# Substitutions in a minibinder against Burkholderia Dabb

The target, Dabb from Burkholderia: MSVSGAVKKGVSSLDGQNDSLFYTPFFLGWTRFPVNASERRKGTKCPTGKGFRQIAELTRTGANEVIRHIVMWKLKETAEGATRAQNALKLKDKLEACRGIVPGLLHLEVGLATPGLEATYDVVLVSDFADKAALDAYQVHPVHEDVKKFVSAVRQSRECIDYLVDDAR

The starting binder, 84 residues long: SDEAFDAVLDAFEDFAEYNGVDLLDPNDPDAQELLTNMLNYLTLFNRYLKTGRPFSRWEMQVPEALQAAMERVERRAEAEAAAQ

Predicted complex (target, then binder):
Amino acid sequence: MSVSGAVKKGVSSLDGQNDSLFYTPFFLGWTRFPVNASERRKGTKCPTGKGFRQIAELTRTGANEVIRHIVMWKLKETAEGATRAQNALKLKDKLEACRGIVPGLLHLEVGLATPGLEATYDVVLVSDFADKAALDAYQVHPVHEDVKKFVSAVRQSRECIDYLVDDAR
Amino acid sequence: SDEAFDAVLDAFEDFAEYNGVDLLDPNDPDAQELLTNMLNYLTLFNRYLKTGRPFSRWEMQVPEALQAAMERVERRAEAEAAAQ
Repeated sequence: MSVSGAVKKGVSSLDGQNDSLFYTPFFLGWTRFPVNASERRKGTKCPTGKGFRQIAELTRTGANEVIRHIVMWKLKETAEGATRAQNALKLKDKLEACRGIVPGLLHLEVGLATPGLEATYDVVLVSDFADKAALDAYQVHPVHEDVKKFVSAVRQSRECIDYLVDDAR
Repeated sequence: SDEAFDAVLDAFEDFAEYNGVDLLDPNDPDAQELLTNMLNYLTLFNRYLKTGRPFSRWEMQVPEALQAAMERVERRAEAEAAAQ
């Protein structure tokens, strides 16, 4: 039985929900890189060192208060040469392109109104940010600006709430 | 503990070095995605270390995205090595 096989077997036997240690690089064996840097990739070595550590150290002091950003849109029946349903799919694609565009955008989910379920809105965004700075960076990012331009053209209304998700009380 | 956090930082640097990725390269989209997800993971991991609160099912999007970004970089590096 390999070390990798033993780890995966242990994973399936854990109580395991929400066990973040299970997904650490240590359990996946990522710390087992060659000690001797004469590997063929050595010639592509990059100056990641001190710059990365300086940025990464900022996460050590980050706030424990996640901001949840929820937005709901009602779309025009037709706009931009397309139907409400077509524009909802386009908006979903554009919003999902915002995944990972700034550090601190921890989760992003887009929902569309489901036929047969009650819905007074057409599209919902649910997203989590590590702090206000991450939310502000997201809102001015060029990928997000492209979304704002499109949604401005197709929306009938927009509702929003930002609130702190209590993780420490 | 600080030791666990530093071990993850070391593993992330070792991963980037092994695969020939400059995490700070503004012209490398794979590096940018990898860096973003590494920082998101560290943010949540540090919260876990300080509070004992595990990742929620919602927050599991972060380690999953990190693993996907790492796998993309590995495939890229292997393809480049094979083309030599």

The binder's three helices meet a mixed surface. Helix 1 brings acidic side chains to target R53 and R60, helix 2 covers a largely nonpolar patch including target F52, I55 and P103, and helix 3 lies against the strand carrying target L106 and H107. All structures here are computed, so every effect on binding is a prediction rather than a measurement.

Each variant makes substitutions in the binder and is compared with the baseline, the best design up to that point.

## 1. T36I

Binder T36, in helix 2, rests against target G100. What happens when it becomes isoleucine?

The substitution is predicted to boost binding and joins the baseline. I36 keeps the G100 contact and extends along the target loop to I101, V102 and P103. Isoleucine branches like threonine but has no hydroxyl, which probably suits this nonpolar stretch.

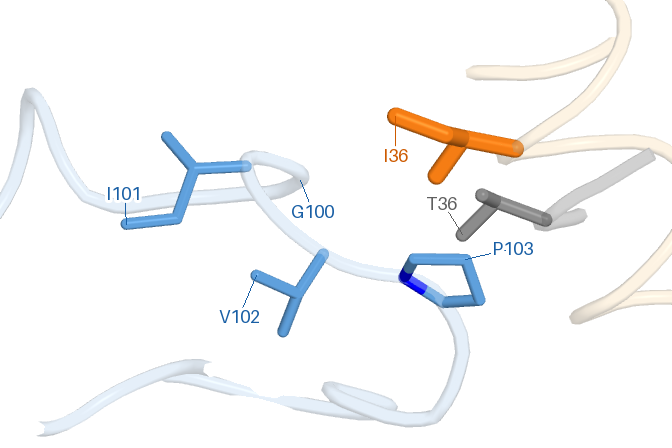
T36I beside target G100 to P103, with the old side chain gray, the new one orange and target residues blue. Dashes in these pictures mark polar contacts in a single prediction; a bond that most other predictions lack is treated as absent in the text.

## 2. E17Y+G20L+D22Y+L39H

Binder E17 touches target C46, D22 touches target P47, G20 has no regular partner, and L39 sits among target I55, A56, T59 and P103. How does replacing all four fare?

Predicted binding diminishes sharply. The model cannot place this variant reliably, so its contacts are unknown. Polar histidine in a largely nonpolar pocket is one possible cause, and losing a flexible loop glycine is another.

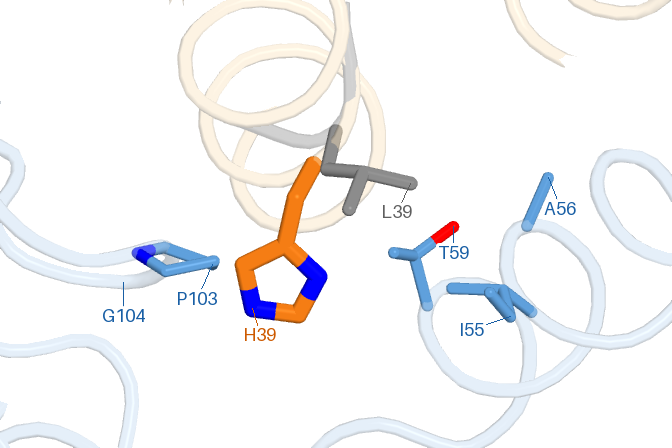
L39H, laid onto the earlier design's pose, near target I55, A56, T59 and P103.

## 3. I36L+N40Y+M60Q+Q67N

Binder I36 lines target G100 to P103, while N40 touches target L106 and hydrogen-bonds to the backbone of G104 and L105. What if both change, along with binder M60 and Q67, which lack stable contacts?

This set is expected to diminish binding greatly, and no dependable arrangement emerges. A bulky tyrosine probably cannot reproduce the hydrogen bonds of the small N40 amide, though its effect is not isolated.

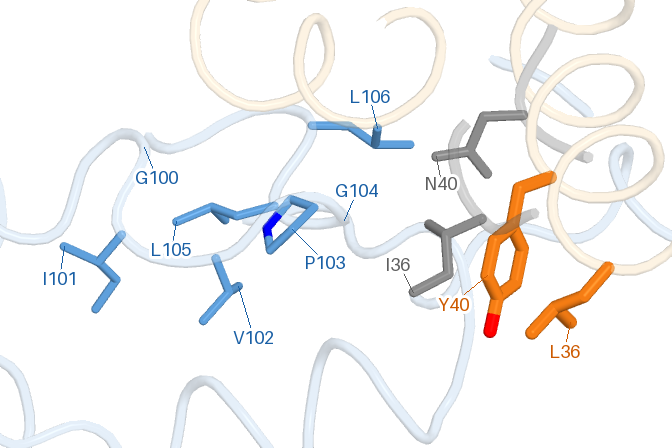
N40Y and I36L beside target G100 to L106.

## 4. W58R

Binder W58, in helix 3, lies against target H107 and V126. What does arginine do in its place?

Arginine boosts predicted binding and is carried forward. R58 hydrogen-bonds to target H107 and forms salt bridges with E109 and D128. Pairing with these acids apparently outweighs lying against the positively charged target R68. Elsewhere, binder E17 picks up target P47, and binder M60 picks up target F22.

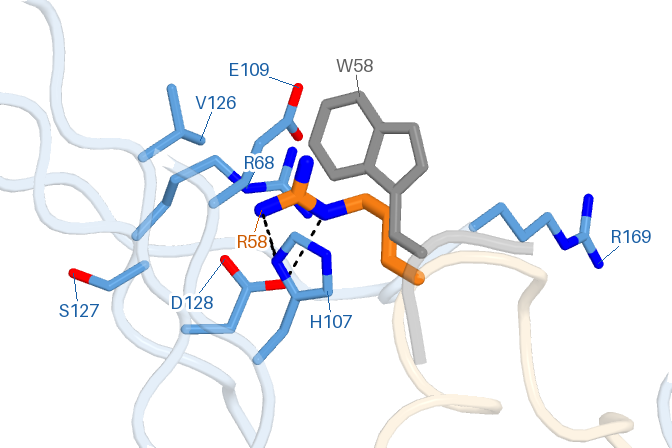
W58R among target R68, H107, E109, V126 and D128.

## 5. F12T+D14F+R58W+E71Y

Binder F12 contacts target W30 and F52, D14 grazes target V35, R58 pairs with target E109 and D128, and E71 has no lasting contact. What follows from changing them together?

Binding is predicted to diminish considerably. T12 trades target W30 for F26, F14 reaches W30, and Y71 finds no partner. W58 regains target V126 but cannot form salt bridges. Undoing the previous gain likely explains part of the decline.

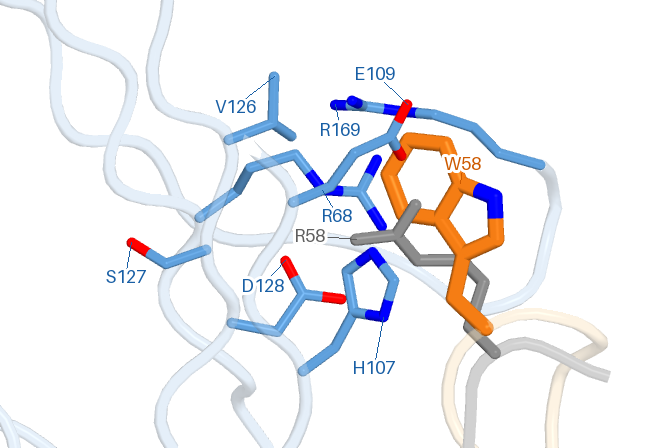
R58W near target H107, E109, V126 and D128.

## 6. N46Q

Binder N46, in helix 2, hydrogen-bonds to the backbone of target R60. Does a longer amide matter?

Predicted binding stays about the same, and the baseline keeps N46. Glutamine preserves the hydrogen bond and also leans on R60, while binder M60 loses target F22. Either amide seems able to do this job.

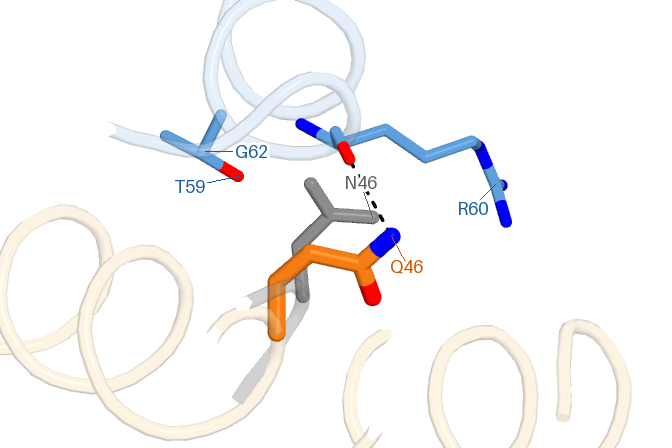
N46Q beside target T59, R60 and G62.

## 7. D14N+L35K+E59D+P63T

Binder L35 rests on target F52, D14 brushes target V35, E59 brushes target L106 and A168, and P63 has no consistent partner. What does this combination do?

It is predicted to boost binding, and all four substitutions enter the baseline. K35 still touches target F52, presumably through its hydrocarbon stem, while the other three make no stable contact. The binder shifts: its L9 gains target A56, L39 gains target F52, and N46 bonds to the target T59 backbone, although hydrogen bonds to target R41 are lost. The contacts do not reveal which substitution helps.

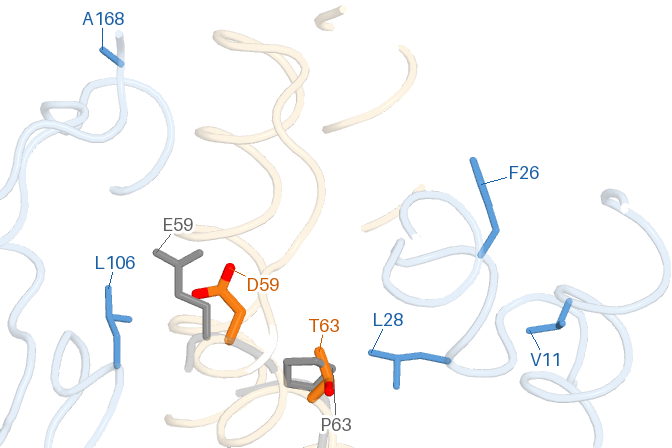
P63T and E59D with target F26, L28, L106 and A168.

## 8. D10E+D22H+I36Y+E78D

Binder D10 forms a salt bridge with target R53, I36 meets target V102 and P103, and D22 and E78 skim target T48 and R40, respectively. How do their replacements compare?

They strongly diminish modeled binding. H22 reaches target P47, Y36 adds target I101, and D78 pairs with target R41, but E10 loses the salt bridge and binder L39 leaves target P103. Those losses may matter more than the gains, with the large tyrosine perhaps displacing L39.

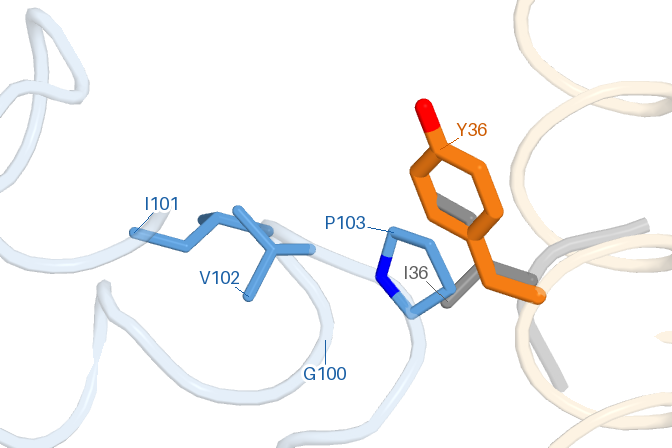
I36Y against target G100, I101, V102 and P103.

## 9. L24I+L39H+N46H+A77V

Binder L24 covers target G51 and F52, L39 nestles among target F52, I55, A56 and P103, N46 bonds to the target backbone at T59 and R60, and A77 grazes target R40. What comes of altering all four?

The prediction is diminished binding, with the binder repositioned. I24 keeps its partners, H46 retains the bond to target R60 alone, and V77 meets target R41. H39 touches target T59 and P103 but gives up F52, I55 and A56, suggesting that histidine fills this pocket poorly.

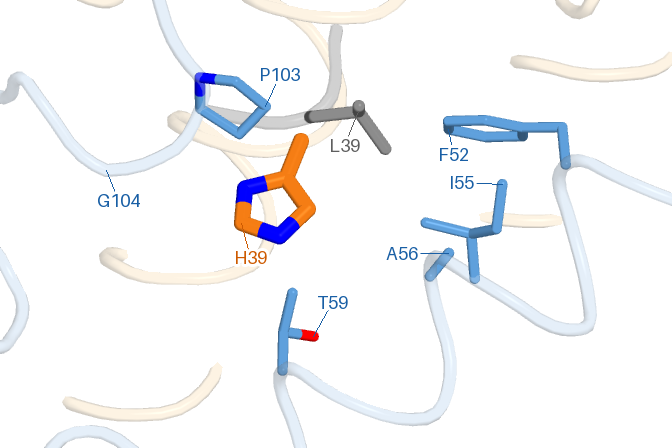
L39H among target F52, I55, A56, T59 and P103.

## 10. L66I

Binder L66, in helix 3, touches target L28. What does moving its branch point do?

Computed binding hardly changes, so L66 stays. I66 loses that contact, while binder F15 and P54 gain target F33 and N18, respectively. The L28 contact may be minor, or the gains may offset it.

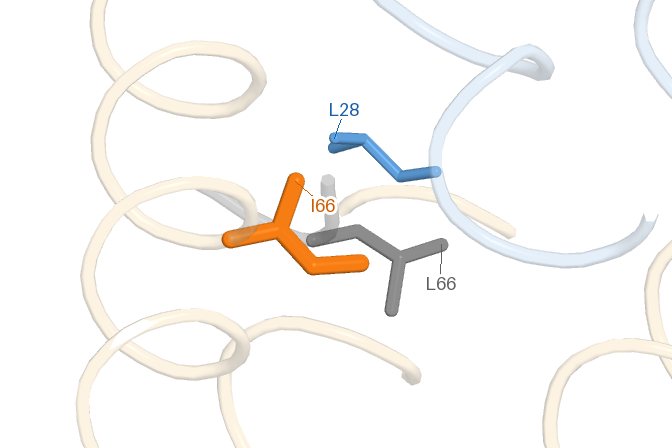
L66I next to target L28.

## 11. R58K

Binder R58 lies on target H107 and pairs with E109 and D128. How does lysine compare?

The two come out about level in predicted binding, and R58 remains. In a shifted pose, K58 keeps target H107 and the D128 salt bridge but loses E109. A positive charge near D128 may be the main requirement.

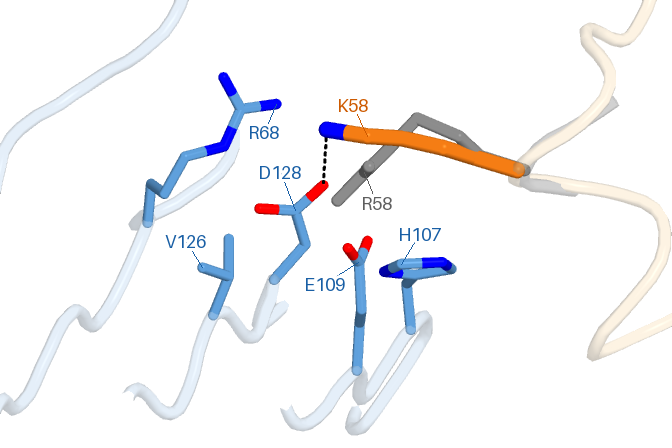
R58K near target R68, H107, E109 and D128.

## 12. F5Y+A11T+K35L+Q61K

Binder F5, A11 and K35 touch target R60, W30 and F52, respectively, while binder Q61 contacts target R99 and H107 and bonds to the L108 backbone. What if all four are exchanged?

Binding is expected to diminish. The binder moves, Y5 adds hydrogen bonds to target A56, T59 and R60, and T11 and L35 keep their partners. K61 holds none of glutamine's contacts, and neighboring V62 loses target L106, so release of this strand is a plausible cause.

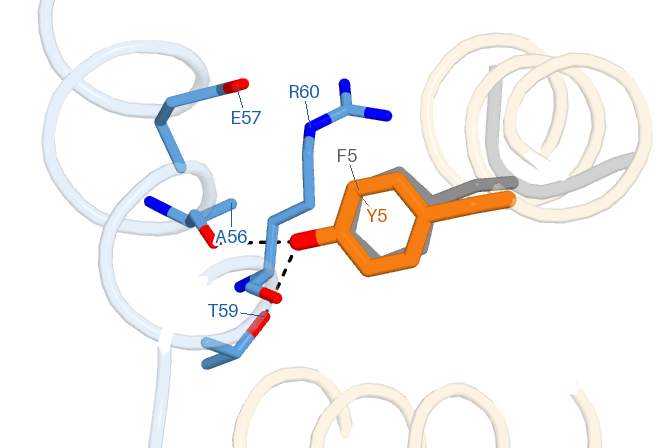
F5Y beside target A56, E57, T59 and R60.

## 13. I36M+L44F+R47A+T63V

Binder I36 contacts target V102 and P103, L44 just reaches target L106, R47 pairs with target D167, and T63 has no regular partner. Where do these substitutions lead?

They are predicted to diminish binding markedly. M36 keeps its partners, F44 settles on target L106, and V63 stays unengaged. A47 loses the salt bridge, and in the shifted pose binder R53 also leaves target D167, while binder L39 leaves target P103. Any of these losses could contribute.

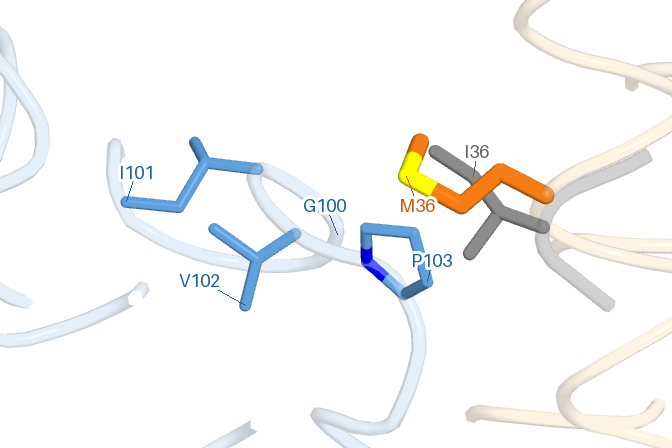
I36M along target G100 to P103.

## 14. E17D+R57K+Q61K+Q67N

Binder Q61 contacts target R99, H107 and L108, E17 skims target R41, and R57 and Q67 lack lasting contacts. What is the effect of changing this group?

Modeled binding diminishes, and the pose shifts. D17 only brushes target C46, and the other new residues have no stable partners. Losing the Q61 backbone hydrogen bond is again a likely factor, though binder R53 also parts from target D167.

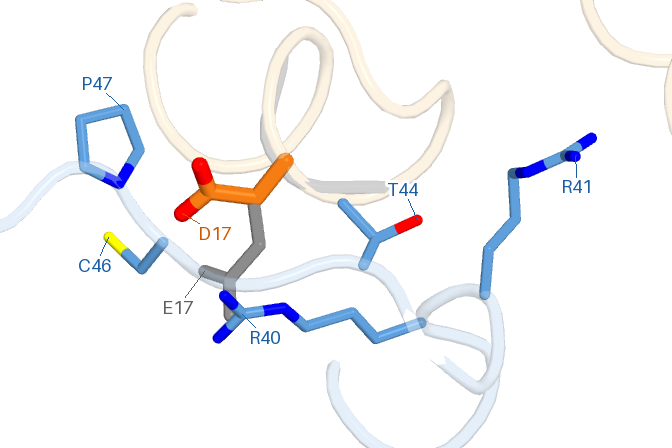
E17D near target R40, R41, C46 and P47.

## 15. F5A+Y18T+L23D+L39F

Binder F5 leans on target R60, Y18 on target A37 and R41, L23 on target T48 and F52, and L39 on target F52, I55, A56 and P103. How does the design respond to replacing them?

Its predicted binding is diminished. A5 scarcely reaches target R60, T18 and D23 disengage, and F39 exchanges target F52 for T59 as the binder moves. Removing so much nonpolar contact probably hurts, as may the loss of binder N46's bonds to the target backbone.

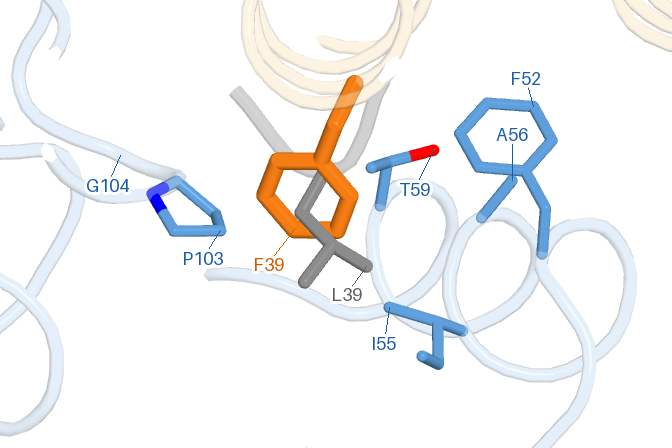
L39F among target F52, I55, A56, T59 and P103.

## 16. E13A+Y18D+L24P+Q61S

Binder E13 pairs with target R53, Y18 touches target A37 and R41, L24 covers target G51 and F52, and Q61 bonds to target L108. What happens when all are substituted?

The model has binding diminishing steeply. In the altered pose, the A13 backbone bonds to target T48, D18 pairs with target R41, and S61 bonds to the target L106 backbone. These apparently cannot make up for the lost E13 salt bridge and the faint contacts left at P24.

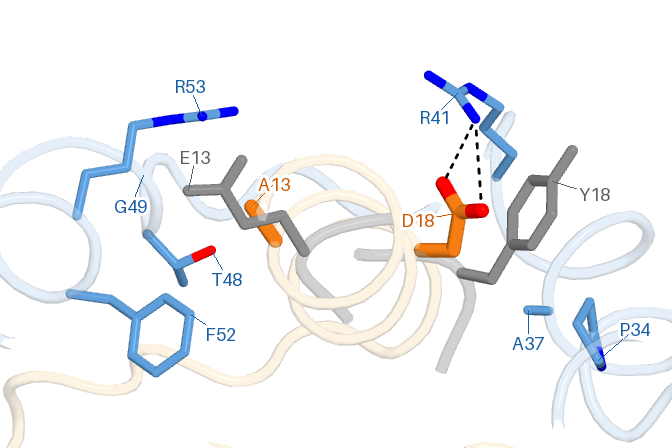
Y18D and E13A with target A37, R41, T48 and R53.

## 17. N14E+F15Y+F55L+E71D

Binder F55 grazes target Y23, while binder N14, F15 and E71 have no consistent partners. Does changing these peripheral positions matter?

Expected binding is essentially unchanged, and the baseline stands. E14 meets target A37, Y15 meets target R32 and F33, L55 meets target F27, and D71 pairs with target R32. Binder Y18 and M70 lose target A37 and W30, respectively, which may cancel the gains.

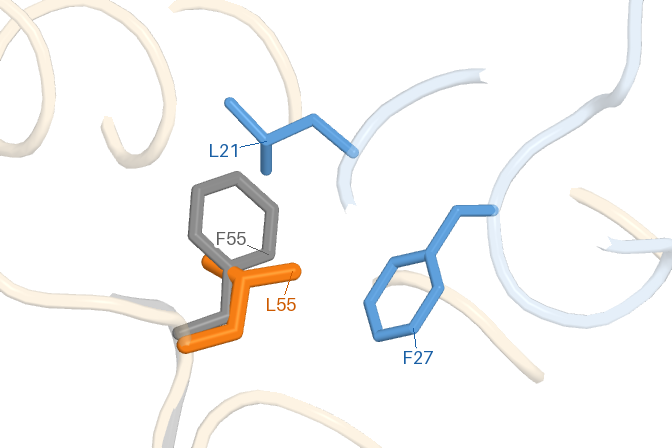
F55L near target L21 and F27, with the old binder laid onto the new pose.

## 18. F5Y+E13N+Y18L+R58Y

Binder F5 touches target R60, Y18 touches target A37 and R41, E13 pairs with target R53, and R58 pairs with target E109 and D128. What do these replacements bring?

They are predicted to diminish binding. The binder shifts, with Y5 bonding to target A56 and T59, N13 touching target G49, L18 brushing target R40, and Y58 lying against target R68, H107 and R169. The salt bridges from binder positions 13 and 58 disappear, a likely source of the decline.

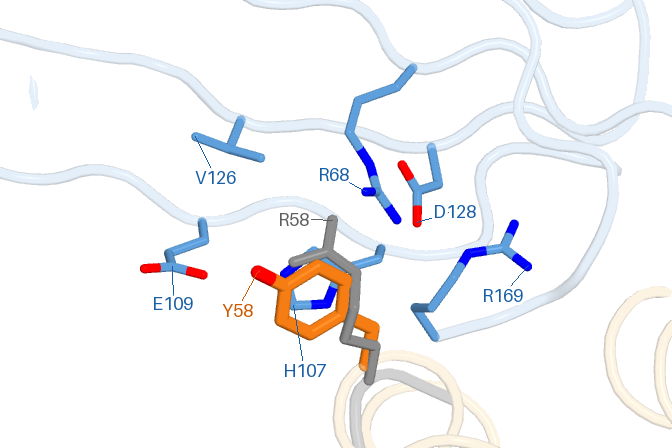
R58Y among target R68, H107, E109, D128 and R169.

## The resulting design

The best design is variant 7, which carries D14N+L35K+T36I+W58R+E59D+P63T. Together, these are predicted to boost binding greatly over the start.

Its sequence: SDEAFDAVLDAFENFAEYNGVDLLDPNDPDAQELKINMLNYLTLFNRYLKTGRPFSRRDMQVTEALQAAMERVERRAEAEAAAQ

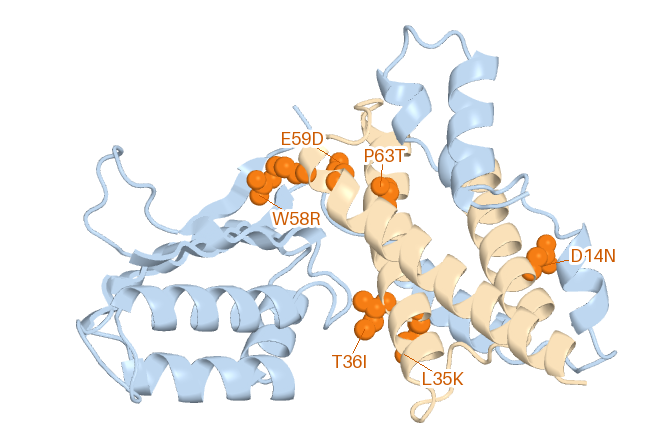
The final complex, with the target pale blue, the binder pale orange and side chains that differ from the start as orange spheres.

## What does this target want from a binder?

The clearest evidence comes from single substitutions. The predictions favor isoleucine over threonine at binder position 36, against target V102 and P103, and a positive side chain at 58, near target E109 and D128. Arginine and lysine serve about equally there, as do asparagine and glutamine at 46.

Combined substitutions support the rest more tentatively. The predictions favor leucines at binder 23, 24 and 39 around target F52, and the amides of binder N40 and Q61 against the target backbone between G104 and L108. They also favor complementary charges: binder D10 and E13 facing target R53, and binder R47 facing target D167.

They argue against histidine at binder 39, lysine at 61, aromatic residues at 58, and trading established salt bridges or nonpolar packing for extra contacts at the rim.